# A nanobody on a Sphingobium TUDOR domain

The surface this nanobody covers is built mostly from β-strands, where aromatic and aliphatic side chains lie among charged ones, with short loops at the margins. It belongs to the hypervirulence associated protein TUDOR domain-containing protein of Sphingobium, and the sequence shown may be just one domain of that protein. Every structure and every verdict on binding here comes from computation rather than experiment.

Target sequence: MPDRLHKGMRVRWNWGQGVGRGRIAACFDHQVEYRIEGMQVRRNGSRQNPACLVITDTGSEVLKLWSELSAS

Starting nanobody: EVQLQASGGGLVQAGGSLRLSCAASGSSDTILSMAWYRQSPGKERELVAKSWAGGAKYADSVKGRFTISNDAAKNTVDLQMNSLKPEDTAVYYCNAKFLTFYGGRLTDYNVWGQGTQVTVSS

In silico complex, binder last:
Amino acid sequence: MPDRLHKGMRVRWNWGQGVGRGRIAACFDHQVEYRIEGMQVRRNGSRQNPACLVITDTGSEVLKLWSELSAS
Amino acid sequence: EVQLQASGGGLVQAGGSLRLSCAASGSSDTILSMAWYRQSPGKERELVAKSWAGGAKYADSVKGRFTISNDAAKNTVDLQMNSLKPEDTAVYYCNAKFLTFYGGRLTDYNVWGQGTQVTVSS
């Protein structure tokens, strides 16, 4: 297991046949909603599986649970 | 109140350099990105450079000549402008995108600085 998710940590995740990469901007141990590119995105973060806002390498934003991320 | 204070503009001859600086104050919200835009008379405001954690992007017209850098600890963003051309003449504006959390909802908002004039003479 990666040690801890924290602000600034570089992460990757799988999606479709590709891999996303970025850095964590914030993490939340509760449910959060955020409007990303016109779509409302919701993630049920918890202490054991936080919801993390990640800024991708191209400057886009994604909201992912800790369990979906790997240290990169 | 959240404010962005820009400095470093002025008059310079073509081929010269300037360094713009912008500092954000008045908020503890997370800054997602900071950027420089510019606007010449009769034209729309255009992105010059944008910086976020782990990356930056540039307008094609400034690539290789301008470098954006930010200091997250100081909430500042700088634009080093080298090999300046008369077409770089514009009012330059800094911008910061903030993230705030309230009532289970994340909301972003943008704050703009006052413009600083950059004039590049032949």
């Amino acid at each position: 297991m990666p040690d801890r998710l924290h602000k600034g940590m570089r992460v990757r995740w799988n999606w479709g046949q590709g891999v996303g990469r970025g850095r964590i901007a914030a993490c939340f141990d509760h449910q959060v909603e955020y409007r990303i590119e016109g779509m409302q995105v919701r993630r049920n973060g918890s202490r054991q599986n936080p919801a993390c806002l990640v800024i991708t390498d191209t400057g886009s934003e994604v909201l992912k649970l800790w369990s979906e991320l790997s240290a990169s | 109140e959240v404010q962005l204070q820009a400095s470093g503009g002025g008059l310079v001859q073509a081929g010269g350099s300037l360094r713009l600086s912008c500092a954000a104050s008045g908020s503890s919200d997370t800054i997602l990105s900071m950027a420089w835009y510019r606007q010449s008379p009769g034209k729309e405001r255009e992105l010059v450079a944008k910086s976020w954690a782990g990356g930056a992007k540039y307008a094609d017209s400034v690539k290789g000549r301008f470098t954006i850098s930010n200091d997250a600890a100081k909430n500042t963003v700088d634009l080093q402008m080298n090999s300046l051309k008369p077409e770089d003449t514009a009012v330059y504006y800094c911008n910061a995108k903030f993230l705030t959390f309230y009532g289970g909802r994340l909301t972003d908002y943008n704050v703009w600085g006052q413009g600083t004039q950059v004039t590049v003479s032949s």

Residues are numbered sequentially along each chain, not by an antibody scheme. Mutations are always in the binder, and each step is compared with the parent, the best design up to that point.

## The strand edge and its surroundings

The first step is G104T+R105Y+L106Y, all in CDR3. Gly104 and Leu106 form backbone hydrogen bonds with the target's Glu33, and the leucine side chain rests against its Phe28, Val32 and Tyr34. Arg105 only grazes the target. After these mutations, the binder is predicted to hold on far more loosely than the parent does. No reliable pose emerges. Larger side chains may crowd the backbone pairing, though the blame cannot be divided.

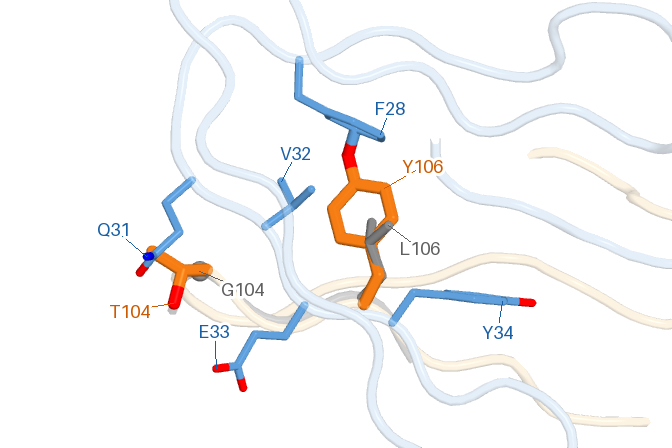
L106Y and G104T near the target's Phe28, Val32, Glu33 and Tyr34, with old side chains in gray, new ones in orange and target residues in blue. The close-ups each come from a single predicted structure, whose polar contacts are dashed; the text counts only contacts that most of the models share.

A53D+T107R alters Ala53 in CDR2, which lies against the target's Arg23, and Thr107, which brushes its Tyr34. The target is expected to be bound less well than by the parent. Asp53 still touches Arg23 but forms no salt bridge, and Arg107 gains nothing. Charge placed at an interface without a partner may cost more in lost hydration than it returns.

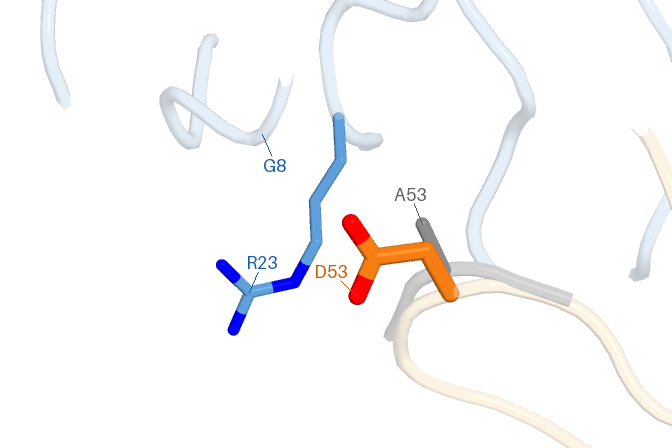
A53D beside the target's Gly8 and Arg23.

L99G+R105I+L106M changes Leu99, which contacts the target's Tyr34 and Leu53, along with the peripheral Arg105 and Leu106 on the Phe28 patch. In the computed assessment, this variant binds far less strongly than the parent. Its placement is uncertain. Removing one leucine side chain and exchanging another for flexible methionine plausibly weakens the hydrophobic center.

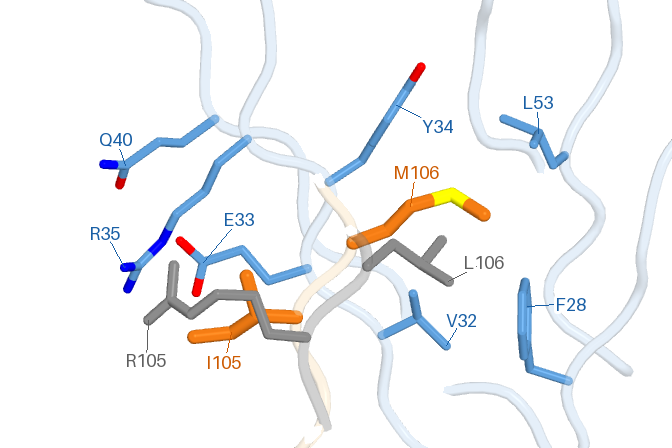
L106M and R105I near the target's Phe28, Val32, Glu33, Tyr34 and Gln40.

W52I+G104D+D108F spans CDR2 and CDR3. Trp52 covers the target's Ile55 and Asp57 through Gly59, and hydrogen-bonds to the backbone of its Thr56. Gly104 pairs with the target's Glu33, while Asp108 hydrogen-bonds to its Tyr34. The predicted hold is far looser than the parent's, again without a dependable pose. Neither isoleucine nor phenylalanine can supply the side-chain hydrogen bond it displaces, and Asp104 would put an acid near another acid. The starting design remains the parent.

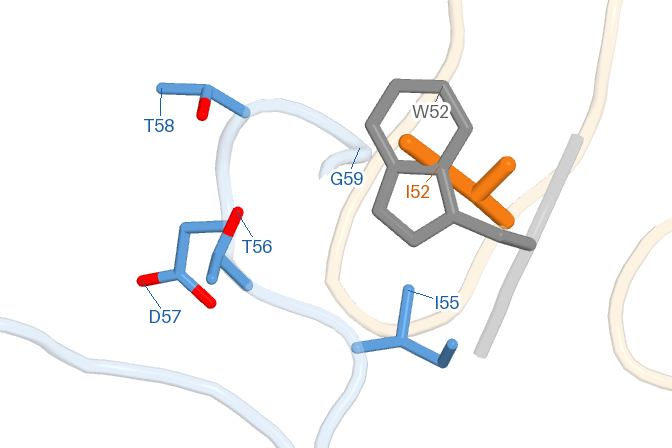
W52I against the target's stretch from Ile55 to Gly59.

## The flanks at the target's Arg23 and His30

In G55R+F101E, Gly55 has no steady contact, and Phe101 leans on the target's His30 and Val32. Following these mutations, the target is predicted to be bound better than by the parent, and both are carried forward. Glu101 hydrogen-bonds to His30 and touches the target's Phe28, suggesting that this margin suits a polar partner. Arg55 forms a salt bridge with the target's Asp57, despite approaching its Arg10. The binder's Ala53 also gains a backbone hydrogen bond to the target's Arg23 and contact with its Ile55. Either mutation could account for the gain.

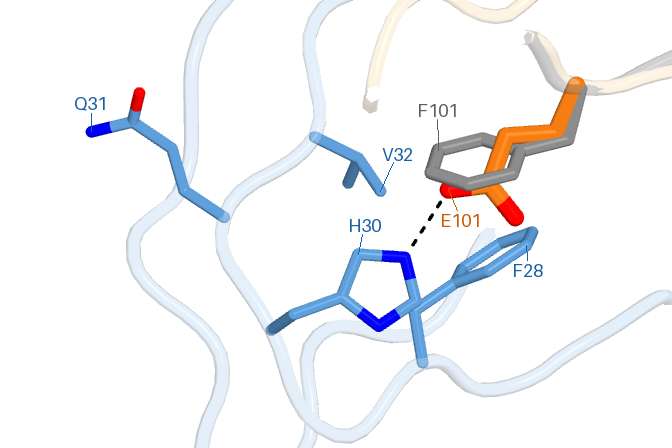
F101E beside the target's Phe28, His30 and Val32.

A53G+Y102D+D108S trims that alanine, replaces Tyr102, which has no lasting contact, and changes Asp108, which bonds to the target's Tyr34 but sits near its Glu61. This variant is computed to bind more strongly than the parent and takes its place. Gly53 retains only the backbone bond to the target's Arg23, and Asp102 makes no steady contact. Ser108 keeps the Tyr34 hydrogen bond without facing a like charge. That relief may help, but the three effects are not separated.

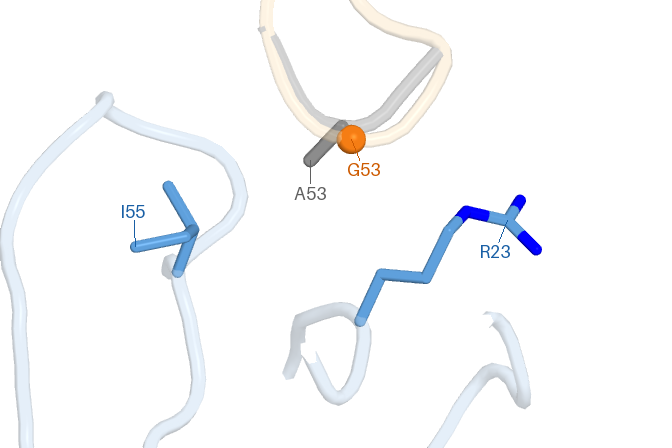
A53G near the target's Arg23 and Ile55.

G53V+R55A+S108D revisits Gly53, bonded to the target's Arg23; Arg55, paired with its Asp57; and Ser108, bonded to its Tyr34. After these mutations, the modelled hold is tighter than the parent's, so this becomes the new parent. Val53 trades the backbone bond for packing against the target's Arg23 and Ile55. Ala55 gives up both the salt bridge and the closeness to Arg10. Asp108 keeps the Tyr34 bond, now with no close approach to Glu61, so aspartate itself is acceptable here. Contact with the target's Leu53 passes from the binder's Leu99 to Leu32 in CDR1. Better nonpolar packing may outweigh the lost ion pair.

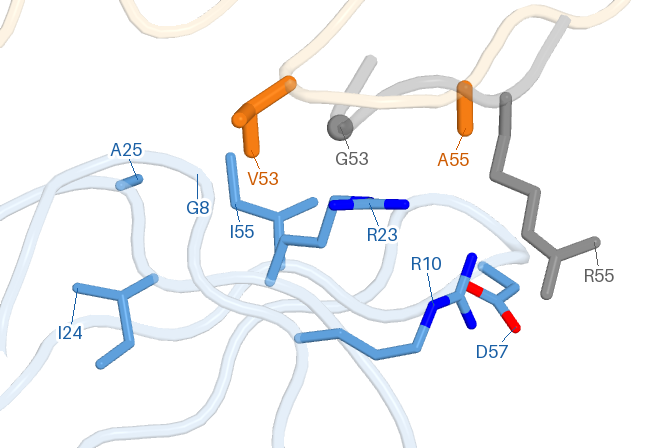
G53V and R55A among the target's Arg10, Arg23, Ile55 and Asp57.

G54K+E101A+T107S changes Glu101, the partner of the target's His30, together with Gly54 and Thr107, which skim its Arg23 and Tyr34 respectively. The target is expected to be bound worse than by the parent. Ala101 loses steady contact, Lys54 brings a positive charge against Arg23, and Ser107 remains marginal. The missing hydrogen bond and the repulsion are both plausible costs.

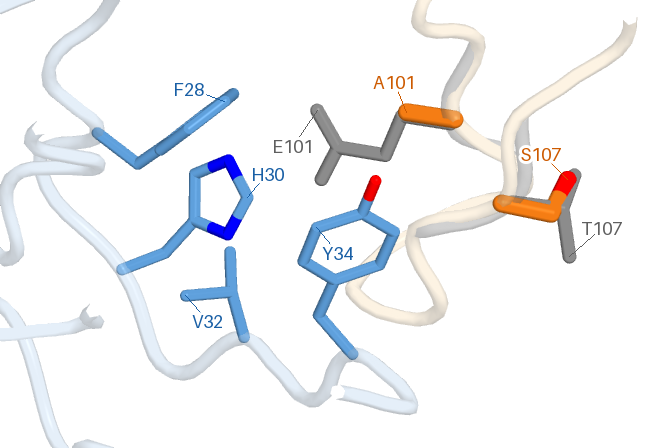
E101A and T107S near the target's Phe28, His30, Val32 and Tyr34.

G54V+L106F enlarges Gly54, at the fringe of the target's Arg23, and Leu106, seated against its Phe28 and Val32 through Tyr34. The variant is predicted to bind far less strongly than the parent. The pose shifts: Phe106 leaves Tyr34 for the target's His30, and Val54 meets its Lys7, Gly8 and Ala25. Trp52 exchanges its bond to the target's Thr56 for one to Glu61. The added bulk apparently does not fit the earlier arrangement, and the new contacts fail to compensate.

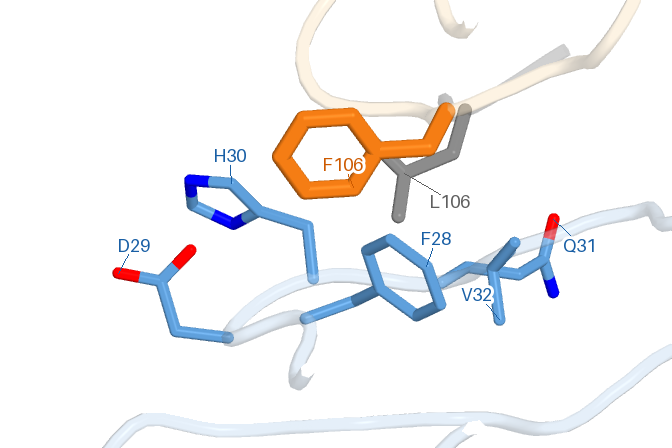
L106F near the target's Phe28, His30, Gln31 and Val32, with the old binder laid onto the new pose.

## The face around the target's Ile55 and Glu61

G54D+K97Q+E101H alters Gly54 near the target's Arg23, Lys97 in a salt bridge with its Glu61, and Glu101 at its His30. After these mutations, the computed hold is far looser than the parent's. Asp54 does form a salt bridge with Arg23, and His101 preserves a hydrogen bond to His30. However, Gln97 hardly reaches Glu61, Asp108 loses its bond to the target's Tyr34, and Val53 leaves its Ile55. The new ion pair seems a poor exchange for these losses.

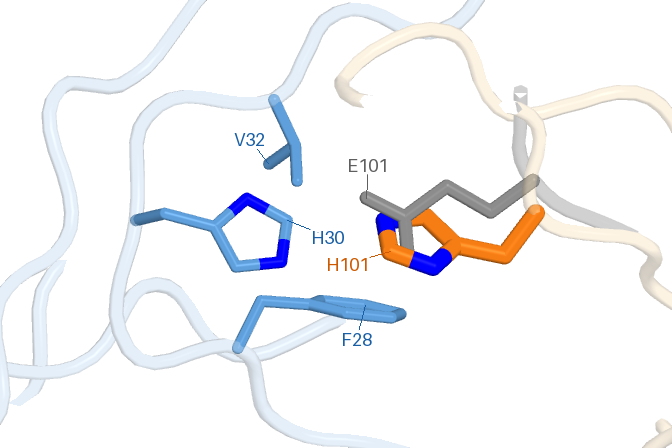
E101H beside the target's Phe28, His30 and Val32.

W52E+G104L replaces Trp52, which spans the target's Ile55, Thr58 and Gly59 and bonds to its Thr56, and Gly104, paired with its Glu33. The target is predicted to be bound less well than by the parent. Of the tryptophan's partners, Glu52 keeps only Ile55. Leu104 maintains the backbone bond and adds packing with the target's Gln31 and Glu33. A side chain can therefore fit at 104, making loss of the indole the likelier cost.

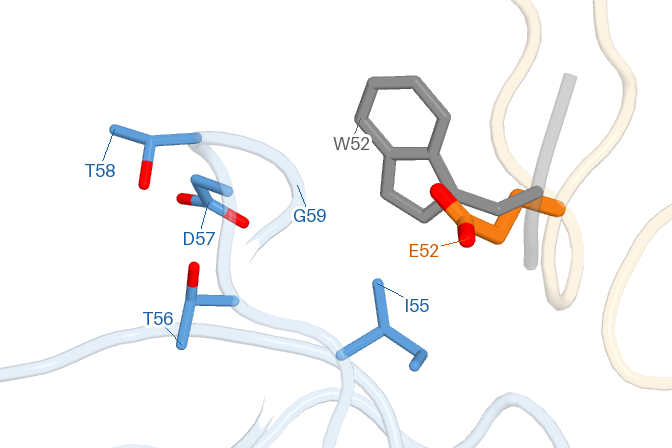
W52E against the target's stretch from Ile55 to Gly59.

W52Y+G54S puts a different aromatic ring in place of the tryptophan on that stretch and changes Gly54 beside the target's Arg23. Modelled binding is weaker than the parent's. Tyr52 touches the target's Ile55 and Gly59 but loses Thr58 and the Thr56 bond. Ser54 hydrogen-bonds to the backbone of Ile55 and Thr56, while the binder's Leu32 and Val53 lose hydrophobic contacts. Aromatic character alone seems not to reproduce the indole's fit, although the serine may contribute to the loss.

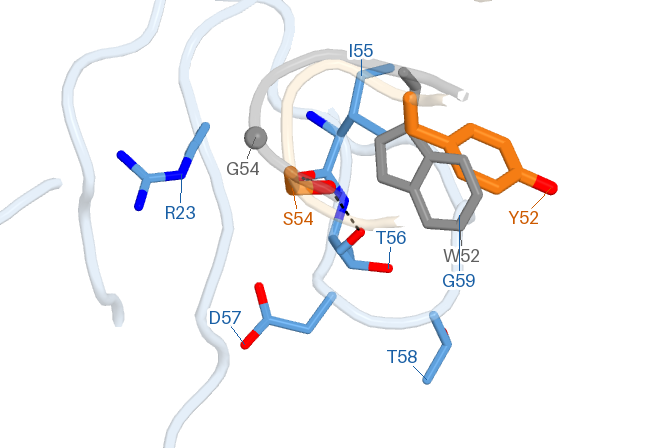
W52Y and G54S near the target's Arg23 and Ile55 through Gly59.

## The hydrophobic patch and its rim

L32S+L99V+G104A changes Leu32, against the target's Leu53; Leu99, against its Tyr34; and Gly104, at its Glu33. The binder is then expected to hold on far more loosely than the parent does. Ser32 makes only glancing contacts, whereas Val99 touches both Tyr34 and Leu53, and Ala104 keeps the backbone bond. A small polar residue in place of Leu32 is a reasonable suspect, though the binder's Glu101 also loses its packing against the target's His30.

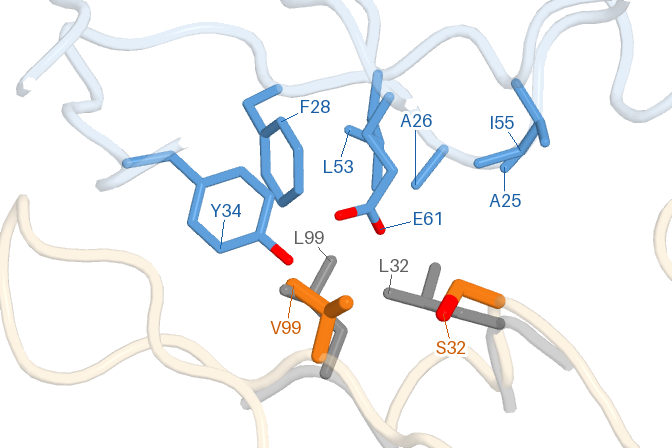
L99V and L32S near the target's Phe28, Tyr34, Leu53, Ile55 and Glu61.

W52L+G104N+L106H replaces Trp52 over the target's Ile55 to Gly59, and both Gly104 and Leu106 along its Glu33. Following these mutations, the target is predicted to be bound far worse than by the parent. The model cannot place the binder with confidence. Losing the indole while putting polar histidine on a hydrophobic patch may undermine both loops at once.

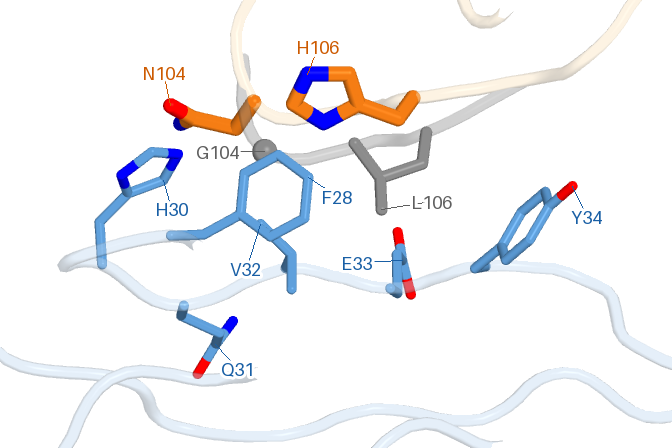
L106H and G104N near the target's Phe28 and His30 through Tyr34, with the variant laid onto the earlier design's pose.

G54N+L99Y enlarges Gly54, near the target's Arg23, and Leu99, on its Tyr34. The variant is computed to bind less strongly than the parent. Asn54 lies against Arg23, but Tyr99 leaves Tyr34 and merely brushes the target's Ala26 and Phe28. New hydrogen bonds form from the binder's Lys50 and Lys57, while Trp52 loses its own, and Leu32 and Val53 lose packing. The larger side chains seem to unsettle their neighbors.

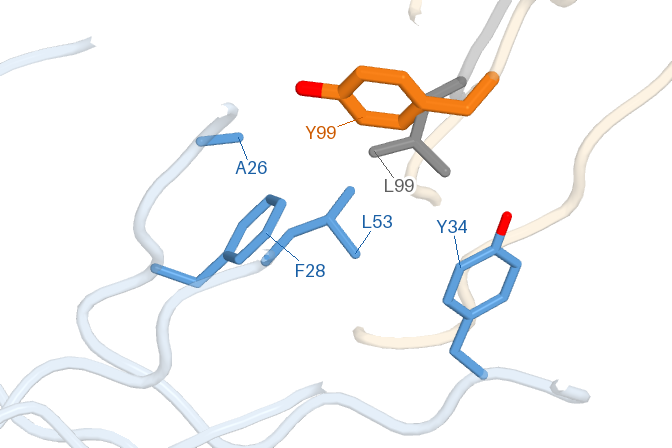
L99Y near the target's Ala26, Phe28, Tyr34 and Leu53.

W52T+K97F+G104Q changes Trp52 on the target's Ile55 to Gly59, Lys97 paired with its Glu61, and Gly104 paired with its Glu33. The predicted hold is far looser than the parent's. Thr52 scarcely reaches Ile55, and Phe97 has no stable contact. Gln104 keeps the backbone bond and adds a hydrogen bond to the target's Gln31, apparently too little to offset the missing indole and salt bridge.

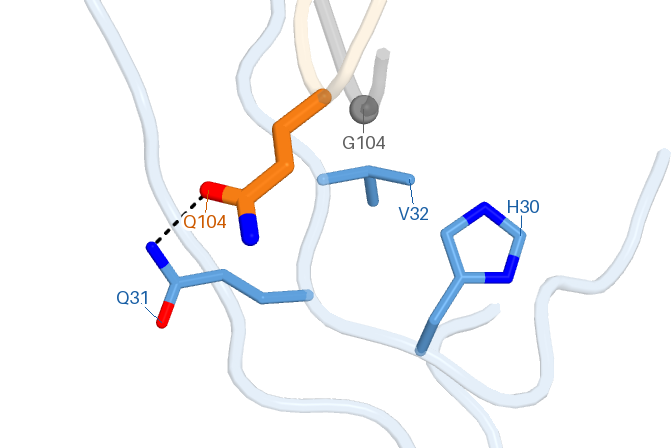
G104Q beside the target's His30, Gln31 and Val32.

## The interface as a whole

The best design is the one from the seventh step, which differs from the start by A53V+G55A+F101E+Y102D. It is predicted to bind far better than the starting nanobody, and its interface is modelled with confidence.

Final nanobody: EVQLQASGGGLVQAGGSLRLSCAASGSSDTILSMAWYRQSPGKERELVAKSWVGAAKYADSVKGRFTISNDAAKNTVDLQMNSLKPEDTAVYYCNAKFLTEDGGRLTDYNVWGQGTQVTVSS

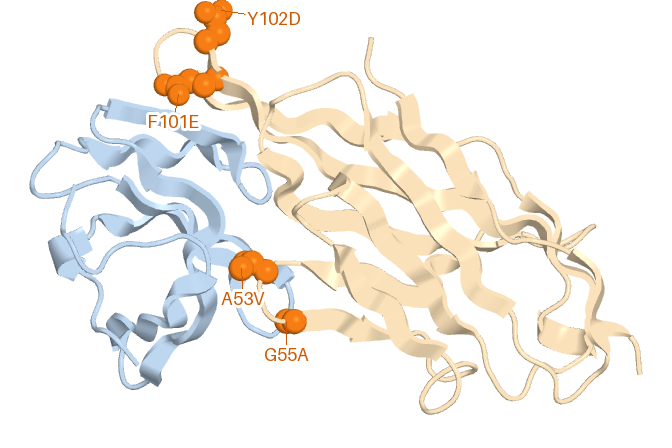
The whole final complex, with the target in pale blue, the binder in pale orange and side chains that differ from the start as orange spheres.

Because every step combines mutations, preferences at single positions remain inferences. The predictions favor a CDR3 that pairs with the backbone of the target's Glu33 through Gly104 and Leu106, with that leucine seated on the target's Phe28, Val32 and Tyr34. Aliphatic side chains extend the nonpolar contact: Leu99 on the target's Tyr34, Leu32 on its Leu53, and Val53 on its Arg23 and Ile55. Trp52 offers both a broad ring and a hydrogen bond to the target's Thr56 backbone.

Among polar contacts, the predictions favor Lys97 opposite the target's Glu61, a hydrogen-bonding side chain such as Glu101 at its His30, and aspartate or serine at binder position 108 for its Tyr34. Alanine suffices at binder position 55. They disfavor replacing Trp52, Leu106 or Lys97, making Leu32 small and polar, and departing from leucine at 99. Glycine is also the safer choice at 54 and 104, since every variant with a side chain at either position is predicted to bind less well, even when it makes new contacts.